# Shaping a minibinder for centrosomal protein 97

How does a small protein hold a surface where greasy side chains, charged groups and backbone hydrogen-bonding sites lie side by side? Covering the greasy parts helps, but any polar group cut off from water needs a new partner. Here the surface belongs to centrosomal protein 97, and the binder has 79 residues.

Target sequence: MNGQVVLLPDGLLPLGPVLDLSARGMQKLDPSFMCSEDTHTLILDRNNIMKLDHLERSPGLQQLSVAGNRLVRMMGVSRLTELRVLNLPNNSIGYIEGLRDLPHLKWLNLSGNNIKHPTDRSGSIL

Starting binder: MKLLVLPLSPIPVEDLEENPPDYFFVGPVNEDGTIGYLERVDVEPGETLEEVLERIRKRYAKEYGLSEEEVEFILARIP

The predicted pose of the binder on its target:
């Protein structure tokens, strides 16, 4: 329960250096929040965050985990253009958005949200 | 298994065979219809849409212990 490093889903290891702020009872990041320049992975798991604000001072992040929070949108990560892994399970996100702003993103976990597969134009099954 | 295939392209679904995107996000759809994990799969130089989808089908079938015919794609657009 008191793990210092949390594995990302599917066995993906955090890219170090890691800043782990999980389980801190946070409802938001401080407006002055900034990771050190060397930090590649930020873990905000198991807090009470409703919006991903104030990440703009940490643009070099490559991995972001916000598992088990209260997010309803994926917004707030658009300035993290170096992001490769985005881990957002167990929130209340309703739809996929913003992926075009993340040109390096390789992996996205949205398990445990409220997103149904998009069927508005039900594409043919190949 | 249902496998969501999500191109990051504004092109209509019916045009993807002639104009495949450079990459997709791909991932299984849960039995309750919700979206889970998605990963980027790049289209390799000279690879057709059929070839990249078959590569994806084989990998996911193997990973989940399924036959290839048990993998069904759902091709969708970003909202």
């Amino acid at each position: 329960m008191n793990g210092q490093v949390v594995l990302l889903p599917d066995g993906l290891l955090p890219l170090g250096p890691v800043l782990d702020l999980s389980a801190r009872g946070m409802q938001k990041l401080d407006p002055s929040f900034m990771c050190s320049e060397d930090t590649h992975t930020l873990i905000l798991d198991r807090n009470n965050i409703m919006k991903l604000d104030h990440l703009e001072r940490s643009p070099g992040l490559q991995q972001l985990s916000v598992a088990g929070n209260r997010l309803v949108r994926m917004m707030g990560v658009s300035r993290l253009t170096e992001l490769r892994v985005l881990n957002l399970p167990n929130n209340s996100i309703g739809y996929i958005e913003g992926l075009r702003d993340l040109p390096h993103l390789k992996w996205l976990n949205l398990s445990g949200n409220n997103i149904k597969h998009p069927t508005d134009r039900s594409g043919s099954i190949l | 298994m249902k496998l969501l295939v999500l191109p990051l392209s504004p092109i209509p679904v019916e045009d993807l065979e002639e104009n495949p995107p450079d990459y997709f996000f791909v991932g299984p759809v849960n039995e309750d219809g919700t979206i889970g994990y998605l990963e980027r799969v790049d289209v390799e130089p000279g690879e057709t849409l059929e070839e990249v989808l078959e590569r994806i089908r084989k990998r996911y079938a193997k990973e989940y212990g399924l036959s290839e015919e048990e993998v069904e794609f759902i091709l969708a657009r970003i909202p």

All structures and effects on binding are computed, not measured, and reflect a model's judgment of the interface. Each candidate is built from the running best and compared with it. Swaps are always in the binder, and residues numbered 96 or higher belong to the target.

## Candidate 1

What happens with Tyr37→Pro, Leu38→Ile and Arg57→Pro?

Prediction: The candidate comes out behind the starting design. Pro37 still touches target Trp107 and Ile38 keeps the backbone hydrogen bond to Leu108, but the binder loop from Asp32 to Thr34 loses contacts with Lys116 and His117. Proline lacks a backbone NH and may strain both the strand at 37 and the helix at 57, though no swap is isolated.

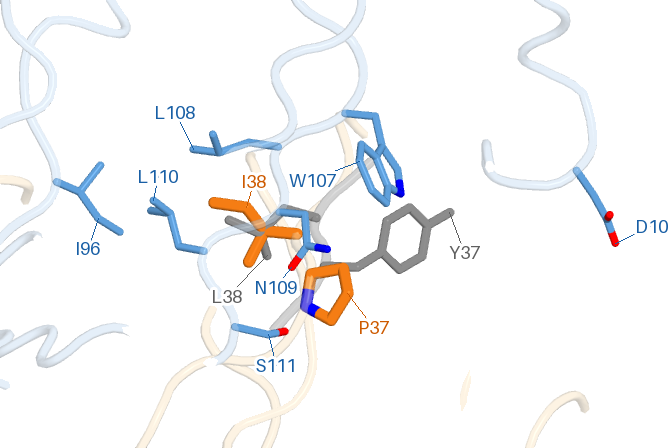
Tyr37→Pro and Leu38→Ile near target Trp107, Leu108 and Asn109, with old side chains gray, new ones orange and target residues blue. Throughout, dashed lines are the polar contacts of just the one model drawn; some don't hold up in repeat predictions, and the text doesn't count them.

## Candidate 2

How does Arg40→Tyr fare?

Prediction: It is less likely to bind, by the model. Tyrosine keeps this strand position's backbone pairing with target Lys106 but loses arginine's hydrogen bond to the Pro103 backbone. That bond seems to be worth more than relief from having two positive charges close together.

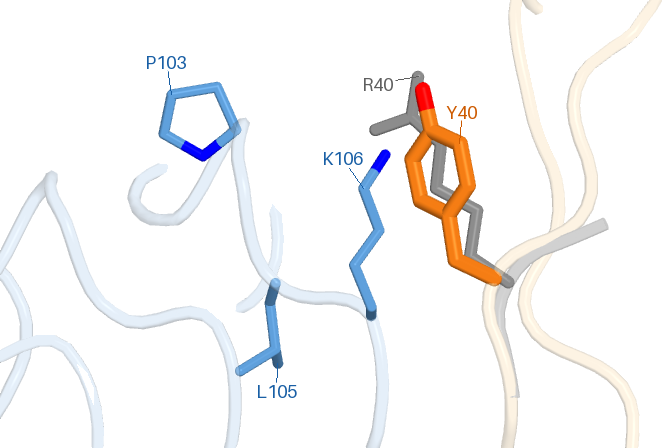
Arg40→Tyr beside target Pro103, Leu105 and Lys106.

## Candidate 3

What about Arg40→Lys with Ala76→Leu?

Prediction: This is a predicted loss. Lys40 preserves the hydrogen bonds to target Pro103 and Lys106, and Leu76 still rests against Pro118, yet binder Asp32, Thr34 and Ile35 lose contacts with Lys116 or His117. Lysine may be an imperfect substitute, or the bulkier leucine may shift the fit.

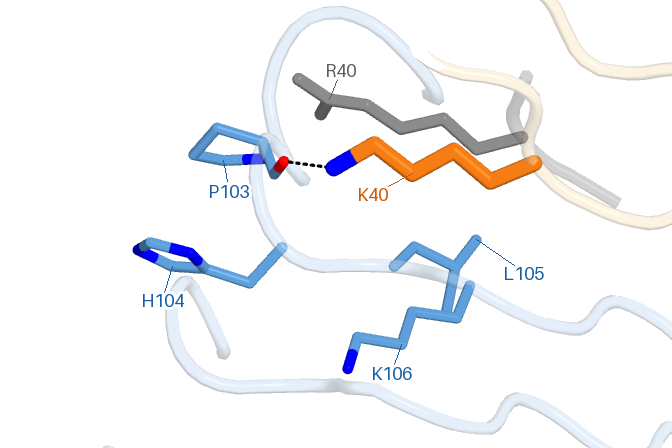
Arg40→Lys with target Pro103 through Lys106.

## Candidate 4

Where do Arg40→Ile and Ala76→Gly lead?

Prediction: The pair falls far behind. The model cannot place the binder reliably, so there are no new contacts to read. Isoleucine has no side-chain donor for target Pro103, and glycine removes the methyl group next to Pro118, so either could contribute.

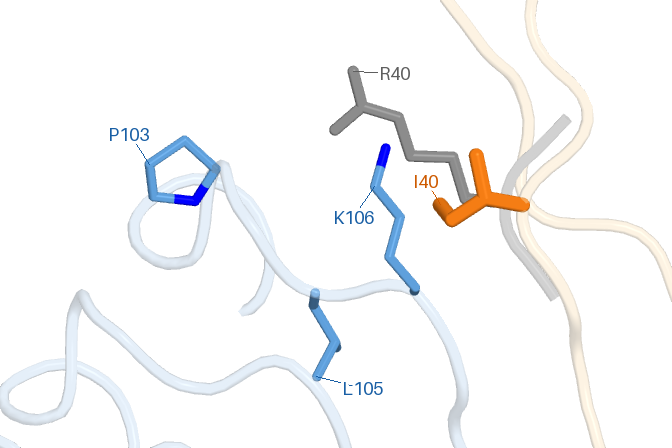
Arg40→Ile near target Pro103, Leu105 and Lys106.

## Candidate 5

What follows from Ile35→Val and Leu49→Arg?

Prediction: The result is a predicted gain, and both swaps enter the running best. The smaller Val35 keeps its backbone bond and contact with target Ile115 while giving up Ile96, Lys116 and His117. Helix position 49 goes from grazing Leu126 to no lasting contact. Elsewhere, binder Leu8 gains Arg100 and Glu39 gains Trp107, while Leu53 leaves Leu126. The binder may settle differently, but the contacts offer no clear explanation.

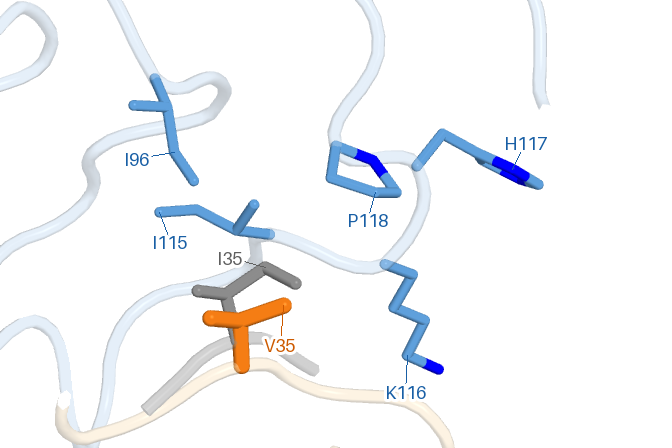
Ile35→Val among target Ile96, Ile115, Lys116 and His117.

## Candidate 6

What does Gly36→Asp do?

Prediction: It comes out ahead and is carried forward. Glycine's backbone bonds to target Leu110, whereas aspartate's bonds to both Leu110 and Ser111, and the residue nestles against that serine. Binder Thr34 also gains Asn114 and Ile115, and Leu4 gains His117, although some hydrophobic contacts lapse. Replacing a flexible glycine plausibly steadies the loop for backbone pairing.

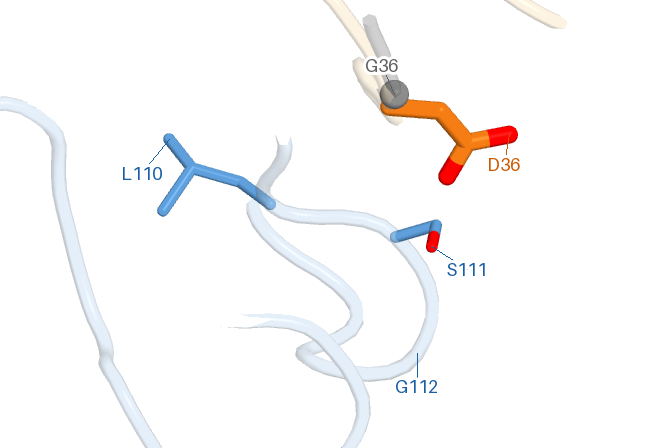
Gly36→Asp alongside target Leu110, Ser111 and Gly112.

## Candidate 7

How do Arg49→Leu, Glu69→Asp and Arg77→Glu perform together?

Prediction: By the model, this candidate is more likely to bind, and it becomes the running best. The restored Leu49 brushes target Ile125, while position 69 stays off the interface. Arg77 lies against Ile125 and Leu126, but Glu77 only skims Pro118. These contacts do not explain the gain; removing positive charge may suit a site bearing lysines and arginines.

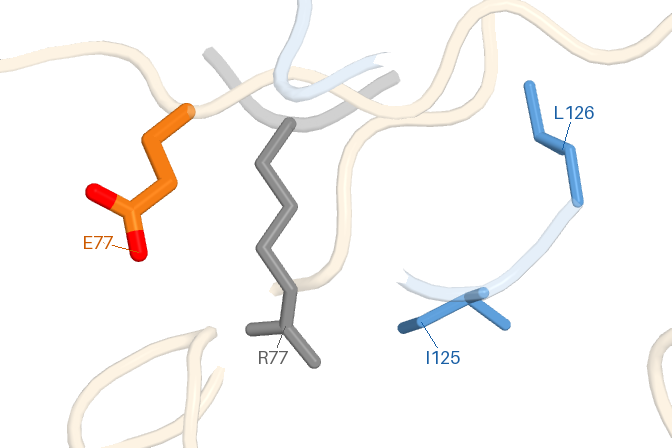
Arg77→Glu with target Ile125 and Leu126.

## Candidate 8

What is the effect of Leu4→Val?

Prediction: It comes out about level and is not kept. The shorter side chain retains target His117 but loses Pro118. This strand position appears to tolerate a smaller hydrophobic residue.

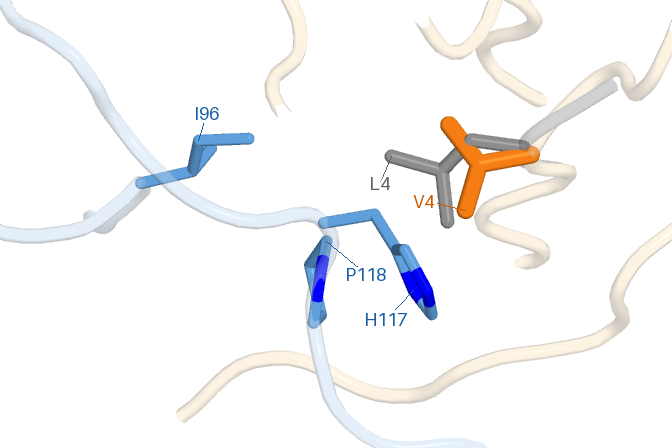
Leu4→Val near target Ile96, His117 and Pro118.

## Candidate 9

What comes of Pro7→Asn and Val35→Leu?

Prediction: Expected binding is essentially unchanged, so the running best stands. Position 7 has no stable target contact either way. Leu35, like valine, bonds to the backbone of target Ile115 and touches His117, suggesting that extra bulk adds little.

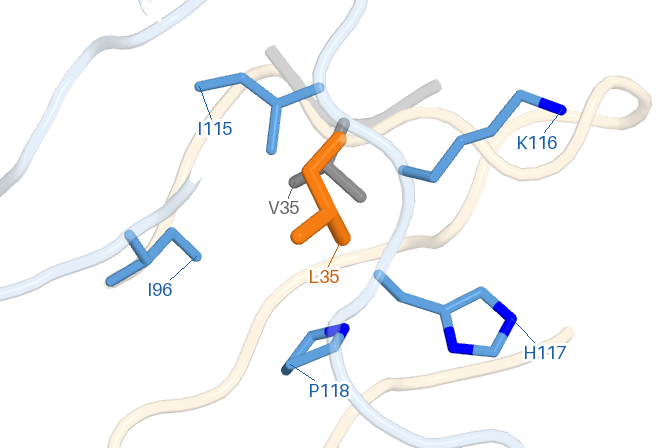
Val35→Leu beside target Ile115, Lys116 and His117.

## Candidate 10

How does the design respond to Leu8→Met and Glu39→Arg?

Prediction: The model finds a near tie, and neither swap is retained. Met8 covers target Leu99 and Arg100 as leucine does. Position 39 stays against Trp107 despite its reversed charge, perhaps because both side chains offer a hydrocarbon stretch to the ring.

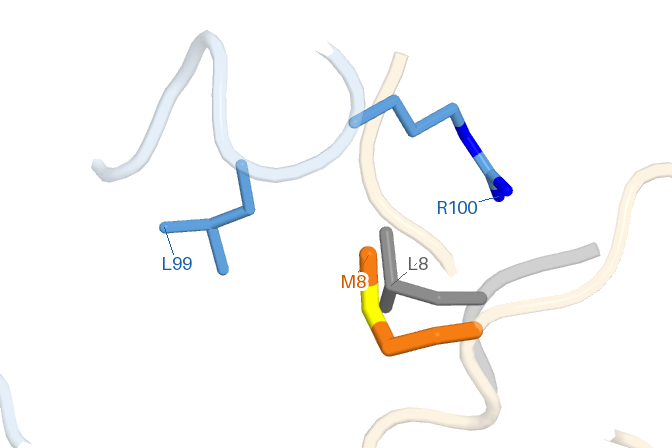
Leu8→Met with target Leu99 and Arg100.

## Candidate 11

What happens with Leu38→Arg?

Prediction: The predicted loss is large, and no dependable bound arrangement emerges. In the running best, Leu38 sits against target Ile96 and Leu108 while pairing with the Leu108 backbone. Arginine would push a charge into this hydrophobic patch, probably disrupting the strand pairing too.

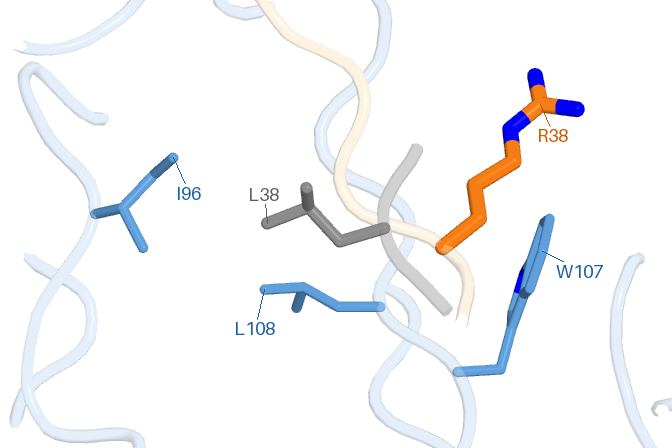
Leu38→Arg overlaid on the earlier design's pose, with target Ile96, Trp107 and Leu108.

## Candidate 12

How do Ile74→Arg and Ile78→Val fare?

Prediction: They come out behind. Arg74 gives up isoleucine's contact with target His117. Val78 keeps Leu99 and its backbone bond to Arg100 but no longer reaches Ile96. Both swaps reduce nonpolar contact, and their shares of the loss cannot be separated.

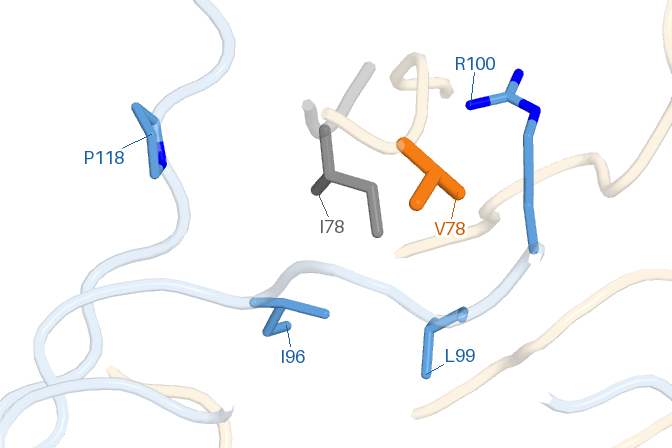
Ile78→Val near target Ile96, Leu99 and Arg100.

## Candidate 13

What about Tyr23→Trp, Asp32→Glu and Asp36→Glu?

Prediction: Binding is less likely, by the model. Both glutamates preserve their backbone hydrogen bonds, but Glu36 loses the snug fit against target Ser111, as does neighboring Tyr37. Trp23 remains peripheral, grazing only Pro103. The shorter acid may fit position 36 better, though the other swaps leave this uncertain.

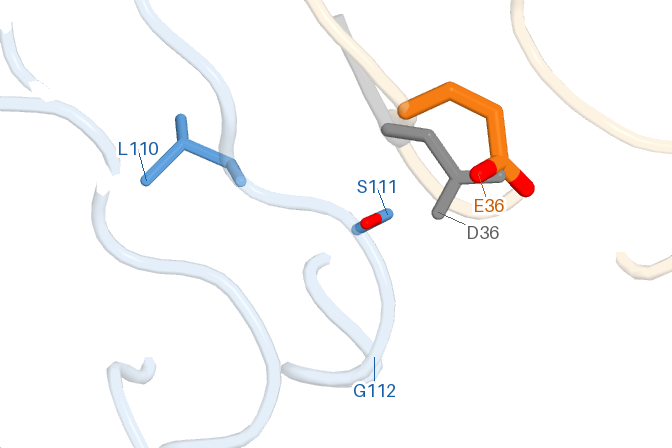
Asp36→Glu beside target Leu110, Ser111 and Gly112.

## Candidate 14

Where do Phe25→Tyr, Arg59→Asn and Ile78→Met leave the design?

Prediction: It trails the running best. Tyr25 adds a hydrogen bond to the backbone of target Leu105, and binder Asp42 gains a salt bridge with Lys106. However, position 78 loses Ile96 and Leu8 loses Leu99, while position 59 remains out of contact. The new polar interactions, which carry a cost in shedding water, may not repay the lost hydrophobic contact.

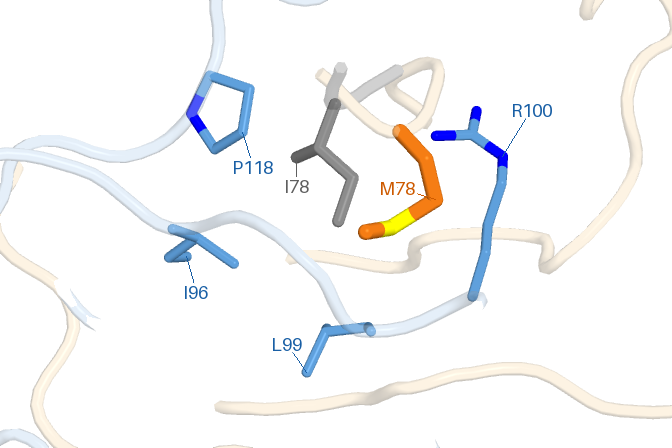
Ile78→Met among target Ile96, Leu99, Arg100 and Pro118.

## Candidate 15

What do Gly33→Tyr and Glu39→Leu bring?

Prediction: Together they give a predicted loss. Tyr33 keeps the backbone bond to target His117 and also leans against it, while Leu39 stays on Trp107. Binder Ile78 loses Ile96. The contacts at the swapped sites do not explain the result, although the loop may prefer a bend that glycine adopts easily.

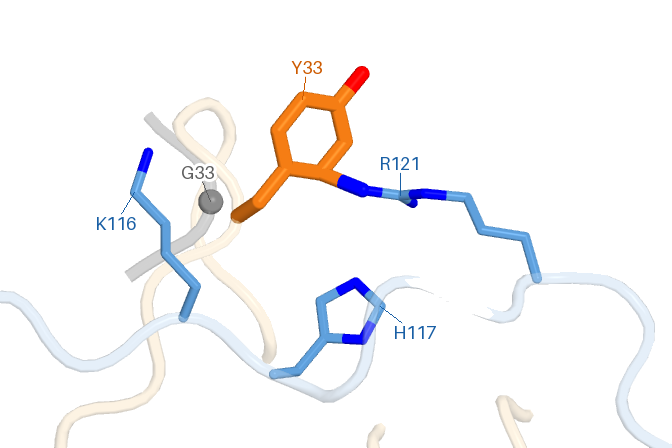
Gly33→Tyr near target Lys116, His117 and Arg121.

## Candidate 16

What results from Leu4→Gln, Leu53→Met and Glu77→Lys?

Prediction: The model puts this candidate behind. Gln4 retains target Pro118 but loses His117, Met53 fits closer to Ile125, and Lys77 makes no persistent contact. Polarity at position 4 or the return of positive charge at 77 could be responsible.

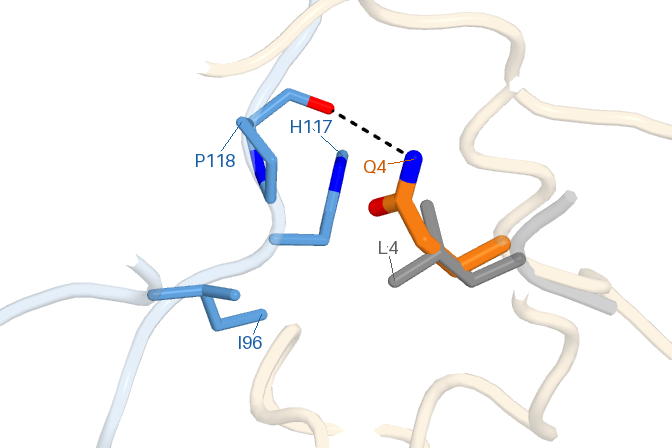
Leu4→Gln with target Ile96, His117 and Pro118.

## Candidate 17

How do Ser9→Arg, Arg40→Leu and Leu53→Phe perform?

Prediction: The design is far less likely to bind, by the model. Leu40 keeps the backbone pairing with target Lys106 but loses the hydrogen bond to Pro103. Position 9 loses its faint contact with Arg100, and Phe53 meets Leu126. The result fits a preference for arginine at 40, though the other swaps may add to the loss.

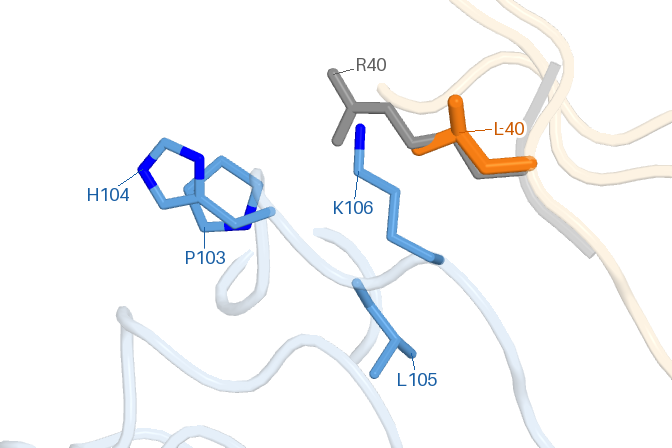
Arg40→Leu alongside target Pro103 through Lys106.

## Candidate 18

What follows from Leu4→Arg, Glu51→Asp and Glu77→Gln?

Prediction: A large predicted loss results. Arg4 still touches target Pro118, but His117 loses its contacts with binder positions 4, 29 and 35 and its backbone bond to Gly33. Asp51 stays off the interface, and Gln77 merely brushes Thr119. A long, charged residue at 4 plausibly unsettles the cluster around the histidine.

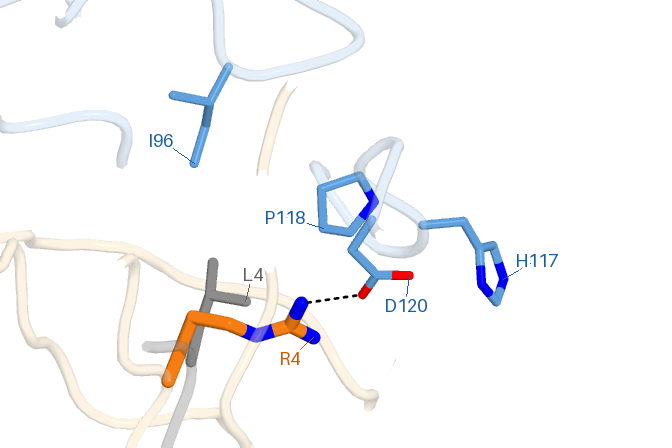
Leu4→Arg near target Ile96, His117, Pro118 and Asp120.

## Candidate 19

What does Phe25→Ile do?

Prediction: It comes out behind. Phenylalanine spans target Leu99 and Leu105, whereas isoleucine scarcely reaches Leu105. Binder Leu8 also loses Leu99, and Leu38 and Ile78 both lose Ile96, suggesting that the ring supports the surrounding hydrophobic patch.

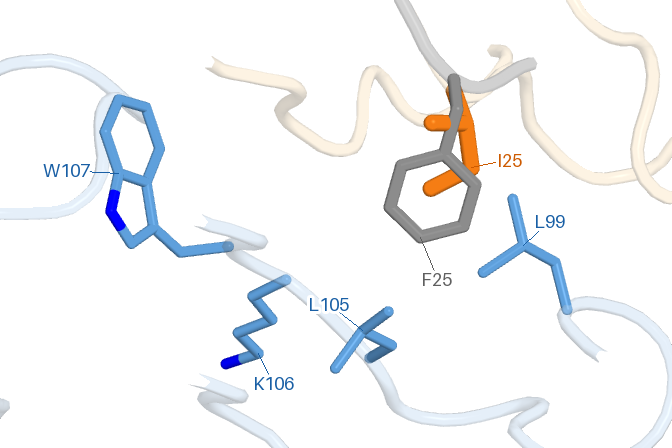
Phe25→Ile with target Leu99, Leu105, Lys106 and Trp107.

## The final design

The overall best is candidate 7, which comes out far ahead of the start in the prediction and has a confidently modelled interface. It carries Ile35→Val, Gly36→Asp, Glu69→Asp and Arg77→Glu, with position 49 back at its original leucine.

Final binder: MKLLVLPLSPIPVEDLEENPPDYFFVGPVNEDGTVDYLERVDVEPGETLEEVLERIRKRYAKEYGLSEDEVEFILAEIP

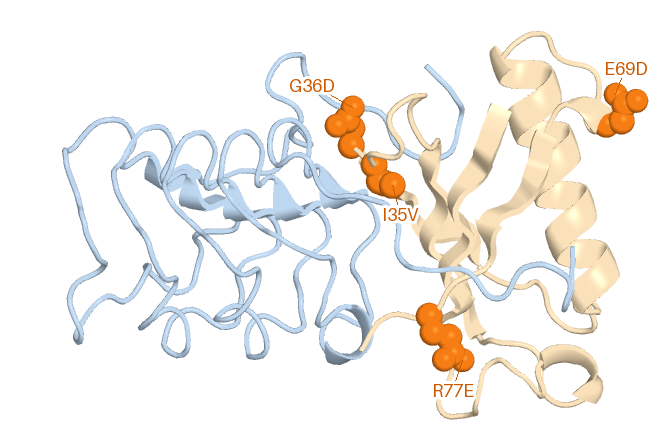
The final complex, with the target pale blue, the binder pale orange and side chains that differ from the start as orange spheres.

## What does this target want from a binder?

The predictions favor a run of backbone hydrogen bonds, from binder positions 33, 35, 36, 38 and 40 to the target between Lys106 and His117. Aspartate is preferred at 36, the only gain traced to a single swap. Arginine is preferred at 40, where it reaches the Pro103 backbone despite the nearby Lys106.

Beside that seam, the predictions favor hydrophobic side chains: Leu38 against target Ile96 and Leu108, Phe25 across Leu99 and Leu105, and probably Ile78 on Ile96 and Leu99, with Leu4 and Ile74 around His117. Valine at 4, methionine at 8, leucine at 35 and arginine at 39 appear tolerated.

The model disfavors arginine at 38, trading the ring at 25 for isoleucine, and replacing Arg40. Combined swaps also argue, less firmly, against polar or charged residues at 4 and 74, new prolines in the strand or helix, and giving up hydrophobic contact to gain polar bonds.